User: The target is a plastocyanin-like domain-containing protein from Janthinobacterium.

Target sequence: MALAIAQRKIADKPLTVRIKQHDTITLDWTTDEIVNIHLHGYDQLLTVKPGETNAMRINAAVQGRFPVSAHGYGAQAEGKGKQHKHHRETPLMYLEVLPR

Starting nanobody, numbered sequentially: EVQLVESGGGLVEAGGSLRLSCVASGLTYRLQYLAWFRQVPGQEREFVSHINGIGGSTYYADSVKGRFTISRDNAKNAMYLQMNELKPDDTAVYYCAADEDVNVNPDLKEYIEFWGQGTQVTVSS

Modelled complex:
């Protein structure tokens, strides 16, 4: 499933991607600026760079609703700026894992 | 209120073609999931195909792969199903289904928010 981050969002509203427990899904990320993304609950962490496609592969063993957050854009994503204890997380989407 | 209206059904001889259309109205947000299901009387609705708004990925039931093609026109809020090489077993009521969120698994039909009224497709032998 291809997901393009443009101007720090992927859709006109926060959206949910629904799958069933024990489904396998691959999220293929692209971006217009470098970004660090984190799928909560499955501890998938990924740096996405312009001009690259970076894959996030999930075996959905745990039910729930999990945010995919951005932990930094641009220089912050590259580690070139100082980081505070509290990063501002910006949800891009939610992965919802439903019972079989 | 969101409404989905199907059209393009009818009677066709085996080996023939039909093109189904589904037009959405009353949208607040862009639809991110568009699908066709079909139903024979006395059976549950069966997944035919879907197209996701994000990424544009398409999926087909094995029984229709290579014969059916799903597409969408975002400017018209419309979805199409081109059905080629039709068989008597394709006879059913075809339903348009849609959601503002993405549904990856075909077995998630109970979570799909919007449904059309259906259009009849009859394939004669």
């Amino acid at each position: 499933m291809a997901l393009a981050i443009a101007q720090r969002k992927i859709a006109d509203k926060p959206l949910t991607v629904r799958i069933k427990q024990h489904d396998t899904i691959t999220l293929d990320w692209t971006t217009d600026e470098i970004v660090n993304i984190h799928l909560h609950g499955y501890d998938q962490l990924l740096t996405v760079k312009p001009g690259e496609t970076n894959a996030m592969r999930i075996n959905a063993a745990v039910q729930g609703r999990f945010p995919v957050s951005a932990h930094g854009y641009g220089a912050q994503a590259e580690g070139k700026g100082k980081q505070h204890k509290h990063h501002r997380e910006t949800p891009l989407m939610y992965l919802e894992v439903l019972p079989r | 209120e969101v409404q989905l209206v199907e059209s393009g059904g009818g009677l066709v001889e085996a080996g023939g073609s039909l093109r189904l259309s589904c037009v959405a109205s009353g949208l607040t947000y862009r639809l991110q999931y568009l699908a066709w299901f079909r139903q024979v009387p006395g059976q549950e609705r069966e997944f035919v195909s879907h197209i996701n708004g994000i990424g544009g990925s398409t999926y087909y039931a094995d029984s229709v792969k290579g014969r059916f093609t799903i597409s969408r026109d975002n400017a018209k809020n419309a979805m199409y199903l081109q059905m080629n090489e039709l068989k008597p077993d394709d006879t059913a009521v075809y339903y348009c289904a849609a959601d503002e969120d993405v549904n990856v698994n075909p077995d998630l039909k109970e979570y799909i928010e919007f449904w059309g009224q259906g259009t009849q497709v009859t394939v004669s032998s």

Expert: Every structure and outcome here comes from computational prediction, not from an assay.

User: Does the first trial, V102L, improve recognition of the target?

Expert: No, predicted recognition worsens sharply. The binder's Val102, in CDR3, lies against target Met1, Leu15 and Val17, and pairs its backbone with Thr16 and Arg18. With leucine, no reliable complex emerges. Valine's compact, beta-branched shape may suit this strand-like pairing better.

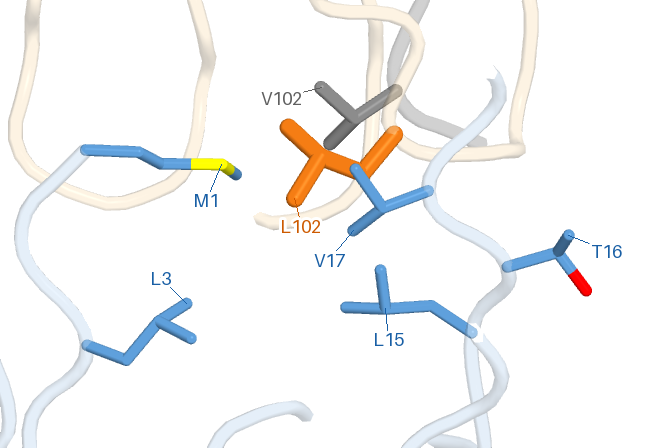
V102L laid onto the earlier pose near target Leu15 and Val17, with the old side chain gray, the new one orange and target residues blue. The close-ups each come from a single predicted structure, whose polar contacts are dashed; the text goes by what most predictions agree on, which may be fewer bonds.

User: Is G55F with E100D and D101E better, worse or the same as the running best?

Expert: Much worse, by prediction, with no dependable binding pose. Originally, the binder's Gly55 grazes target Ala2, Glu100 rests against Lys13, and Asp101 forms salt bridges with Lys13 and Arg18. Lengthening Asp101 could misplace its charge, but the edits aren't separated.

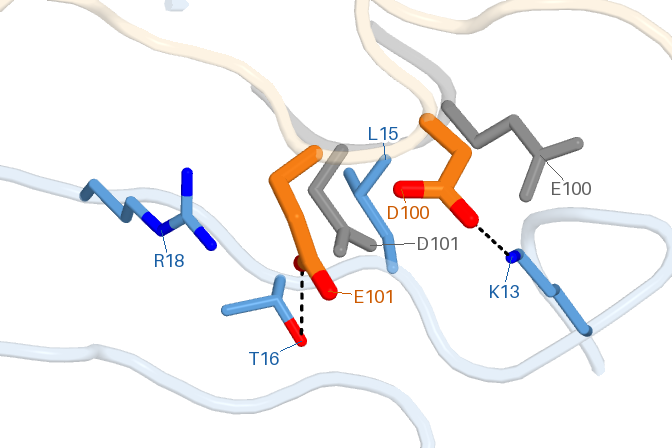
D101E and E100D near target Lys13, Thr16 and Arg18.

User: Rate V102N, N105T and D107Y together.

Expert: Most likely very harmful; the model cannot place this variant with confidence. The binder's Val102 turns polar in a hydrophobic patch, a plausible cost. The edits also replace Asn105, which hydrogen-bonds to target Asp23, and Asp107, which leans on target Lys20.

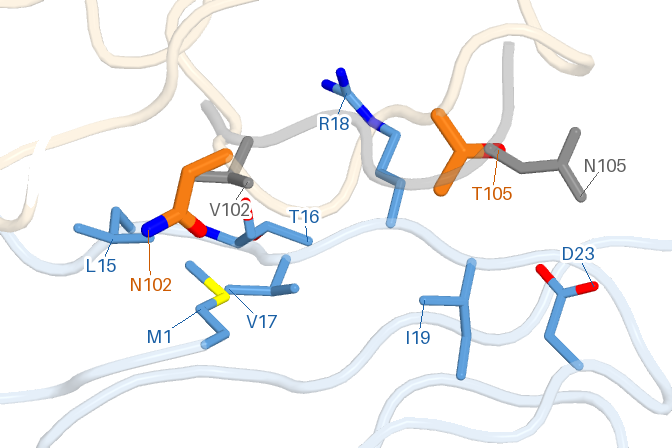
V102N and N105T laid onto the earlier pose near target Val17, Arg18 and Asp23.

User: Where does R30S stand relative to the running best?

Expert: Ahead, in the prediction, so it becomes the running best. In CDR1, Arg30 makes a backbone hydrogen bond to target Asp12. Serine keeps it and adds a side-chain bond, its short hydroxyl apparently well placed for that acid.

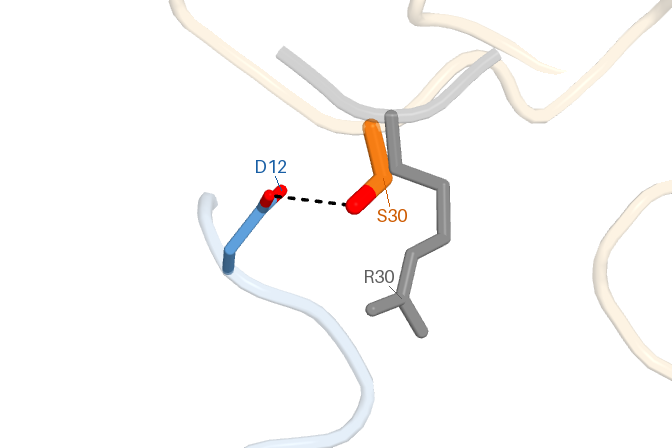
R30S beside target Asp12.

User: Briefly: S30P plus Y111L, and binding?

Expert: They impair predicted binding. Proline has neither a hydroxyl nor a backbone NH, and both bonds to target Asp12 disappear. In CDR3, Tyr111 lies against target Arg18 and Leu98, which leucine only brushes. Either loss could contribute.

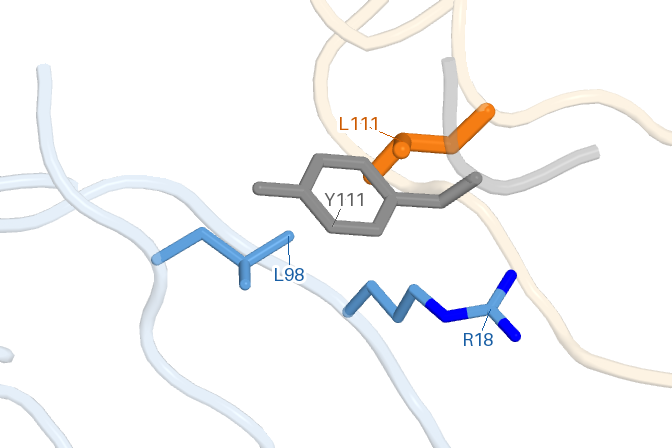
Y111L near target Arg18 and Leu98.

User: Should G53R with N105D and I112A be considered a gain-of-binding variant?

Expert: Yes, the predicted gain is large, and all three carry forward. Binder positions 53 and 112 make no lasting target contact before or after. Asp105 gives up asparagine's hydrogen bond to target Asp23 and sits near that like charge, but gains a salt bridge with target Arg100. The bridge is an appealing explanation, though N105D isn't isolated.

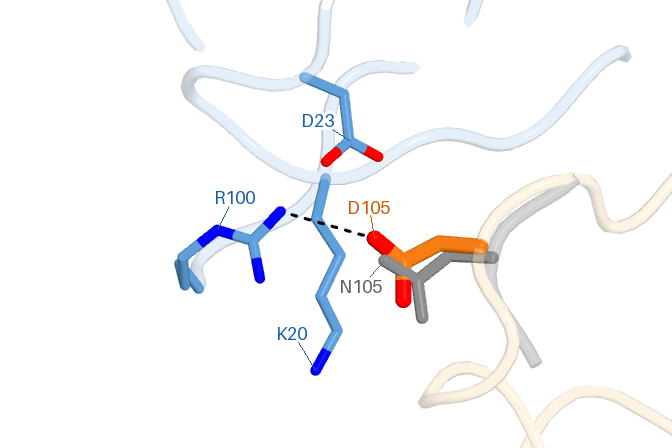
N105D among target Lys20, Asp23 and Arg100.

User: Do N103P and K109G improve recognition?

Expert: No, predicted recognition falls steeply, leaving no trustworthy pose. The binder's Asn103 hydrogen-bonds to target Arg18, which proline's side chain cannot do. Lys109 has no regular target contact, though glycine there might loosen CDR3.

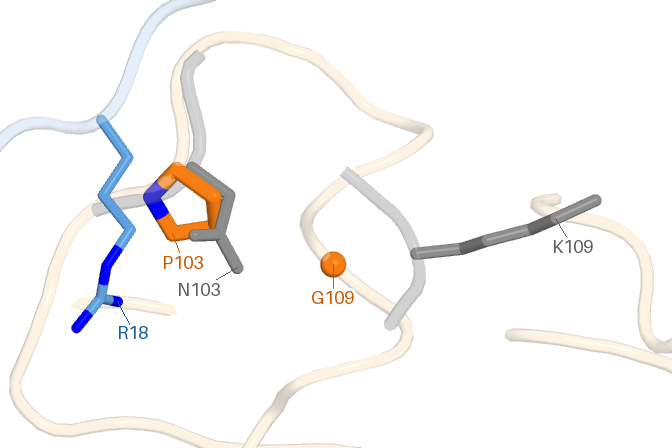
N103P and K109G, with target Arg18.

User: Is P106A better, worse or the same?

Expert: Worse, as modelled. Neither residue at this CDR3 position holds onto the target, so direct contacts don't explain it. Proline may help by stiffening the loop between the binder's Asp105 and Asp107.

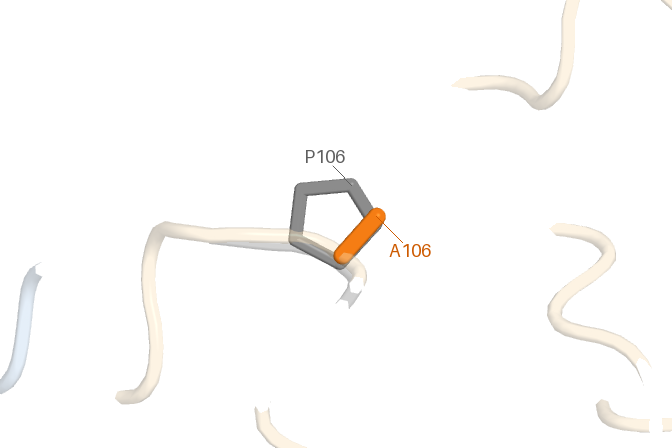
P106A, with no target residue close enough to draw.

User: Rate D101Q with N103S.

Expert: Very harmful, the prediction suggests. Gln101 keeps aspartate's hydrogen bond to the backbone of target Thr16 but, being neutral, loses the salt bridges to Lys13 and Arg18. Ser103 hardly reaches Arg18. Both edits weaken the hold on that arginine, which probably explains the drop.

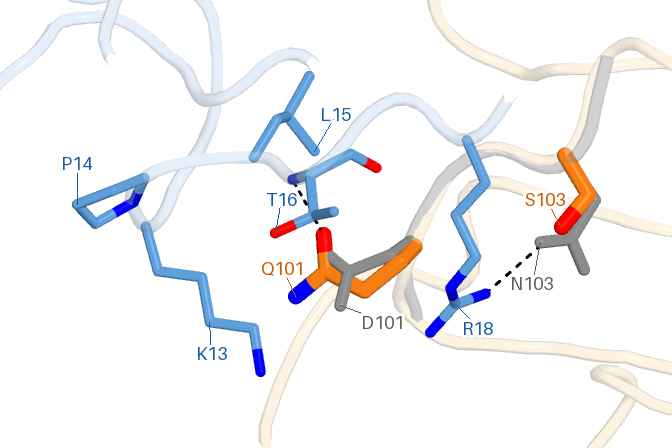
D101Q and N103S near target Lys13, Thr16 and Arg18.

User: Where does Y111L alone stand?

Expert: Far behind the running best in predicted binding. Leucine loses the tyrosine's contact with target Arg18 and only skims Leu98. The binder's Leu108 picks up contact with Leu98, without rescuing the result. A broad aromatic ring seems better able to cover both target side chains.

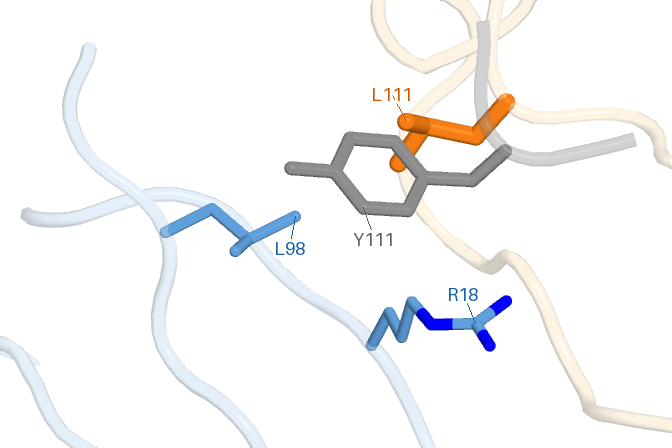
Y111L on its own, beside target Arg18 and Leu98.

User: Briefly: Y29V and binding?

Expert: Little or no predicted effect, so the running best stays. Tyr29, in CDR1, rests on target Asp12 and Lys13, while valine keeps neither contact. That packing apparently contributes little.

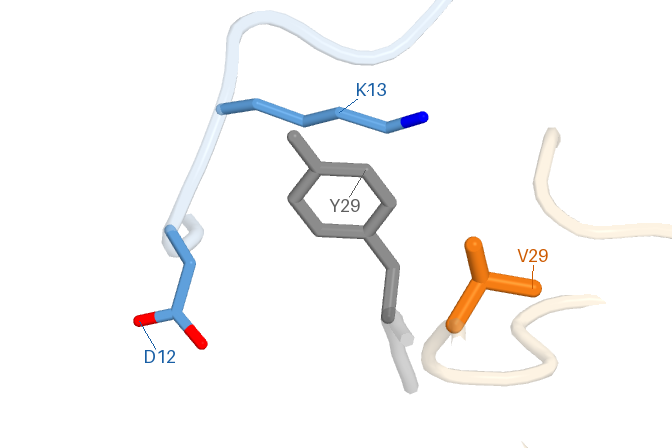
Y29V near target Asp12 and Lys13.

User: Is L34M with N103P and K109G a gain-of-binding variant?

Expert: No, it is predicted to lose binding heavily, and its placement is uncertain. The binder's Leu34 makes no sustained target contact, and methionine there doesn't rescue the other two edits, which again remove Asn103's bond to target Arg18.

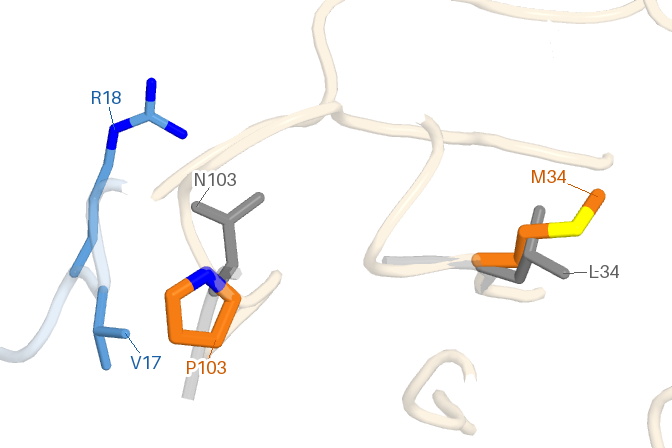
N103P and L34M laid onto the earlier pose, with target Val17 and Arg18.

User: Do D101S and N103D improve recognition?

Expert: No, computed recognition is far poorer, with no convincing complex. Serine cannot make Asp101's salt bridges to target Lys13 and Arg18. An acid at binder position 103 might seem a substitute partner for Arg18, but this result suggests the charge cannot simply be moved along the loop.

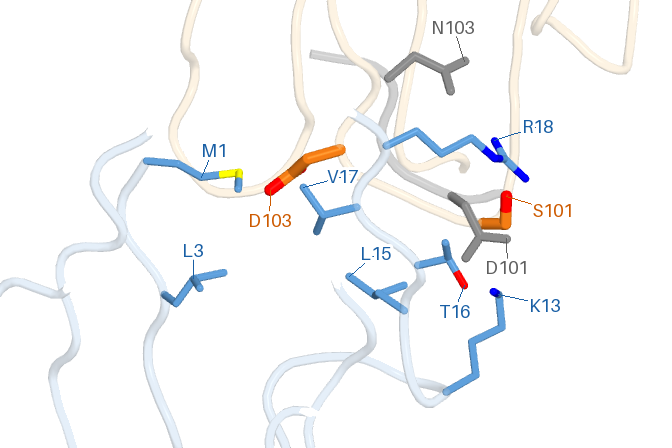
D101S and N103D laid onto the earlier pose near target Lys13, Thr16 and Arg18.

User: Is S30R with R53S and D105N better, worse or the same?

Expert: Far worse, by prediction. The binder's Arg30 loses both of serine's bonds to target Asp12, and position 53 still has no stable contact. Asn105 hydrogen-bonds to target Asp23 and the Lys20 backbone but forfeits the Arg100 salt bridge. This fits Ser30 and Asp105 being useful, without apportioning the loss.

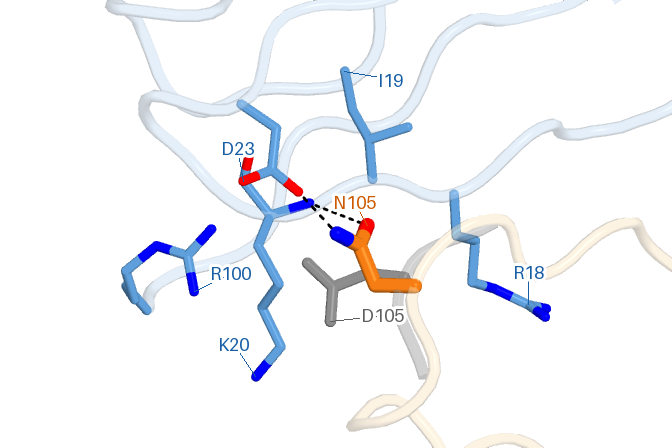
D105N near target Lys20, Asp23 and Arg100.

User: Rate N103P by itself.

Expert: Most likely very harmful, as the model again finds no secure pose. Proline alone is therefore enough, without K109G. It removes the side-chain bond to target Arg18 and may distort the backbone between the binder's Val102 and Val104, both of which pair with the target's strand.

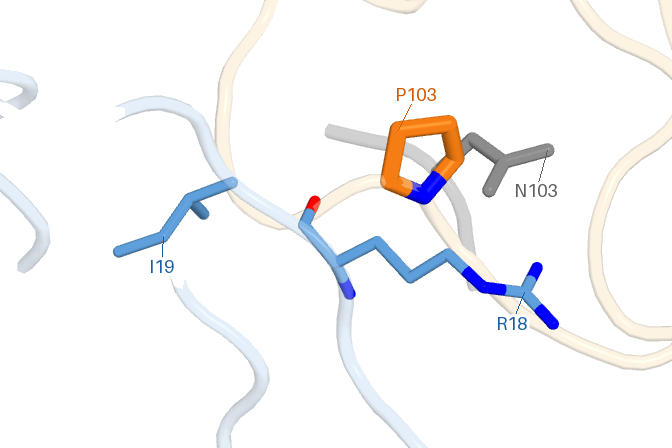
N103P laid onto the earlier pose beside target Arg18 and Ile19.

User: Where does L34M with N52L stand?

Expert: Ahead in predicted binding, and both edits join the running best. The binder's Met34, like leucine, stays off the target. In CDR2, Leu52 just grazes target Met1, where asparagine had no lasting contact, while Ile54 loses its contact with Met1. These small shifts don't clearly explain the gain, and neither edit can claim it alone.

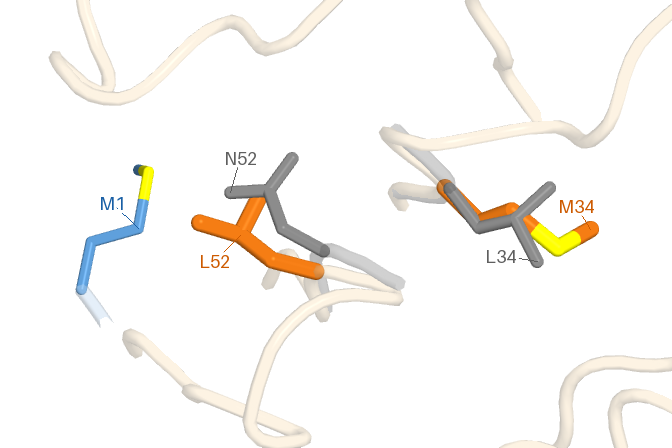
N52L and L34M, with target Met1.

User: Briefly: Y29F plus D101N, and binding?

Expert: They impair it, as computed. The binder's Phe29 leaves target Asp12 and Lys13, and neighboring Ser30 loses its bonds to Asp12. Asn101 keeps the bond to the Thr16 backbone but neither salt bridge, although the binder's Glu100 now pairs with Lys13. Since Y29V was tolerated, the lost charge is the likelier cause, but the CDR1 changes may contribute.

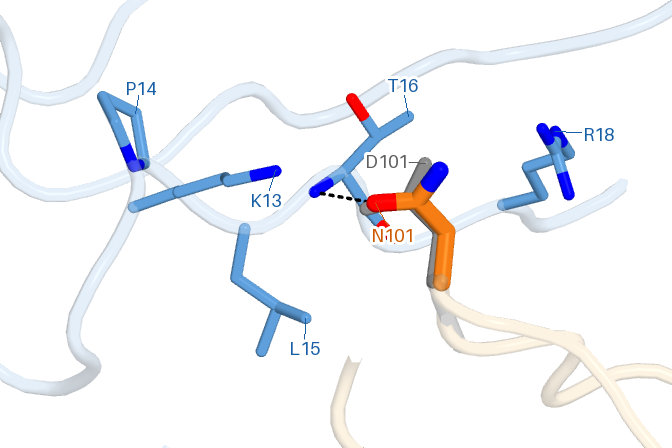
D101N near target Lys13, Thr16 and Arg18.

User: Which design is best overall, and what does this target want from a binder?

Expert: The best carries R30S, L34M, N52L, G53R, N105D and I112A. Its predicted binding is far better than the start's, and its interface is modelled with confidence.

Final sequence: EVQLVESGGGLVEAGGSLRLSCVASGLTYSLQYMAWFRQVPGQEREFVSHILRIGGSTYYADSVKGRFTISRDNAKNAMYLQMNELKPDDTAVYYCAADEDVNVDPDLKEYAEFWGQGTQVTVSS

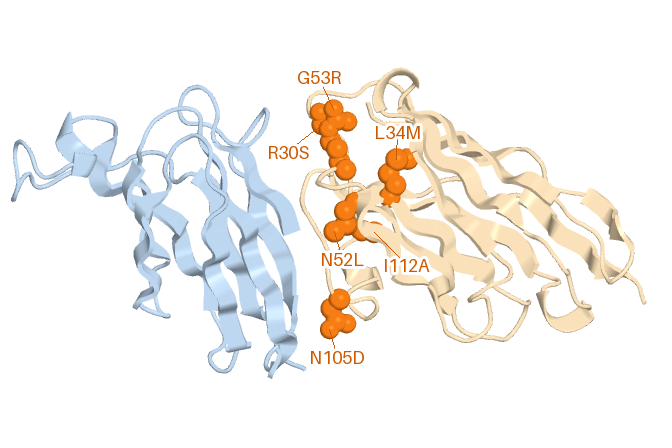
The final complex, with the target pale blue, the binder pale orange and side chains that differ from the start as orange spheres.

The predictions favor a CDR3 that pairs with the target's strand at Thr16 and Arg18 through the backbones of Val102 and Val104, with compact valine at 102. Target Arg18 is the hub: the binder's Asp99 and Asp101 form salt bridges with it, Asn103 hydrogen-bonds to it, and Leu108 and aromatic Tyr111 lie against it. Asp101 also reaches target Lys13, and every variant replacing it fares worse, though always alongside other edits.

Around this core, the predictions favor a small hydroxyl at binder position 30 for target Asp12, proline at 106 and, less certainly, an acid at 105 for target Arg100. Position 29 tolerates valine. They disfavor leucine at 102 or 111, proline at 103 and, probably, removing or moving the charge at 101.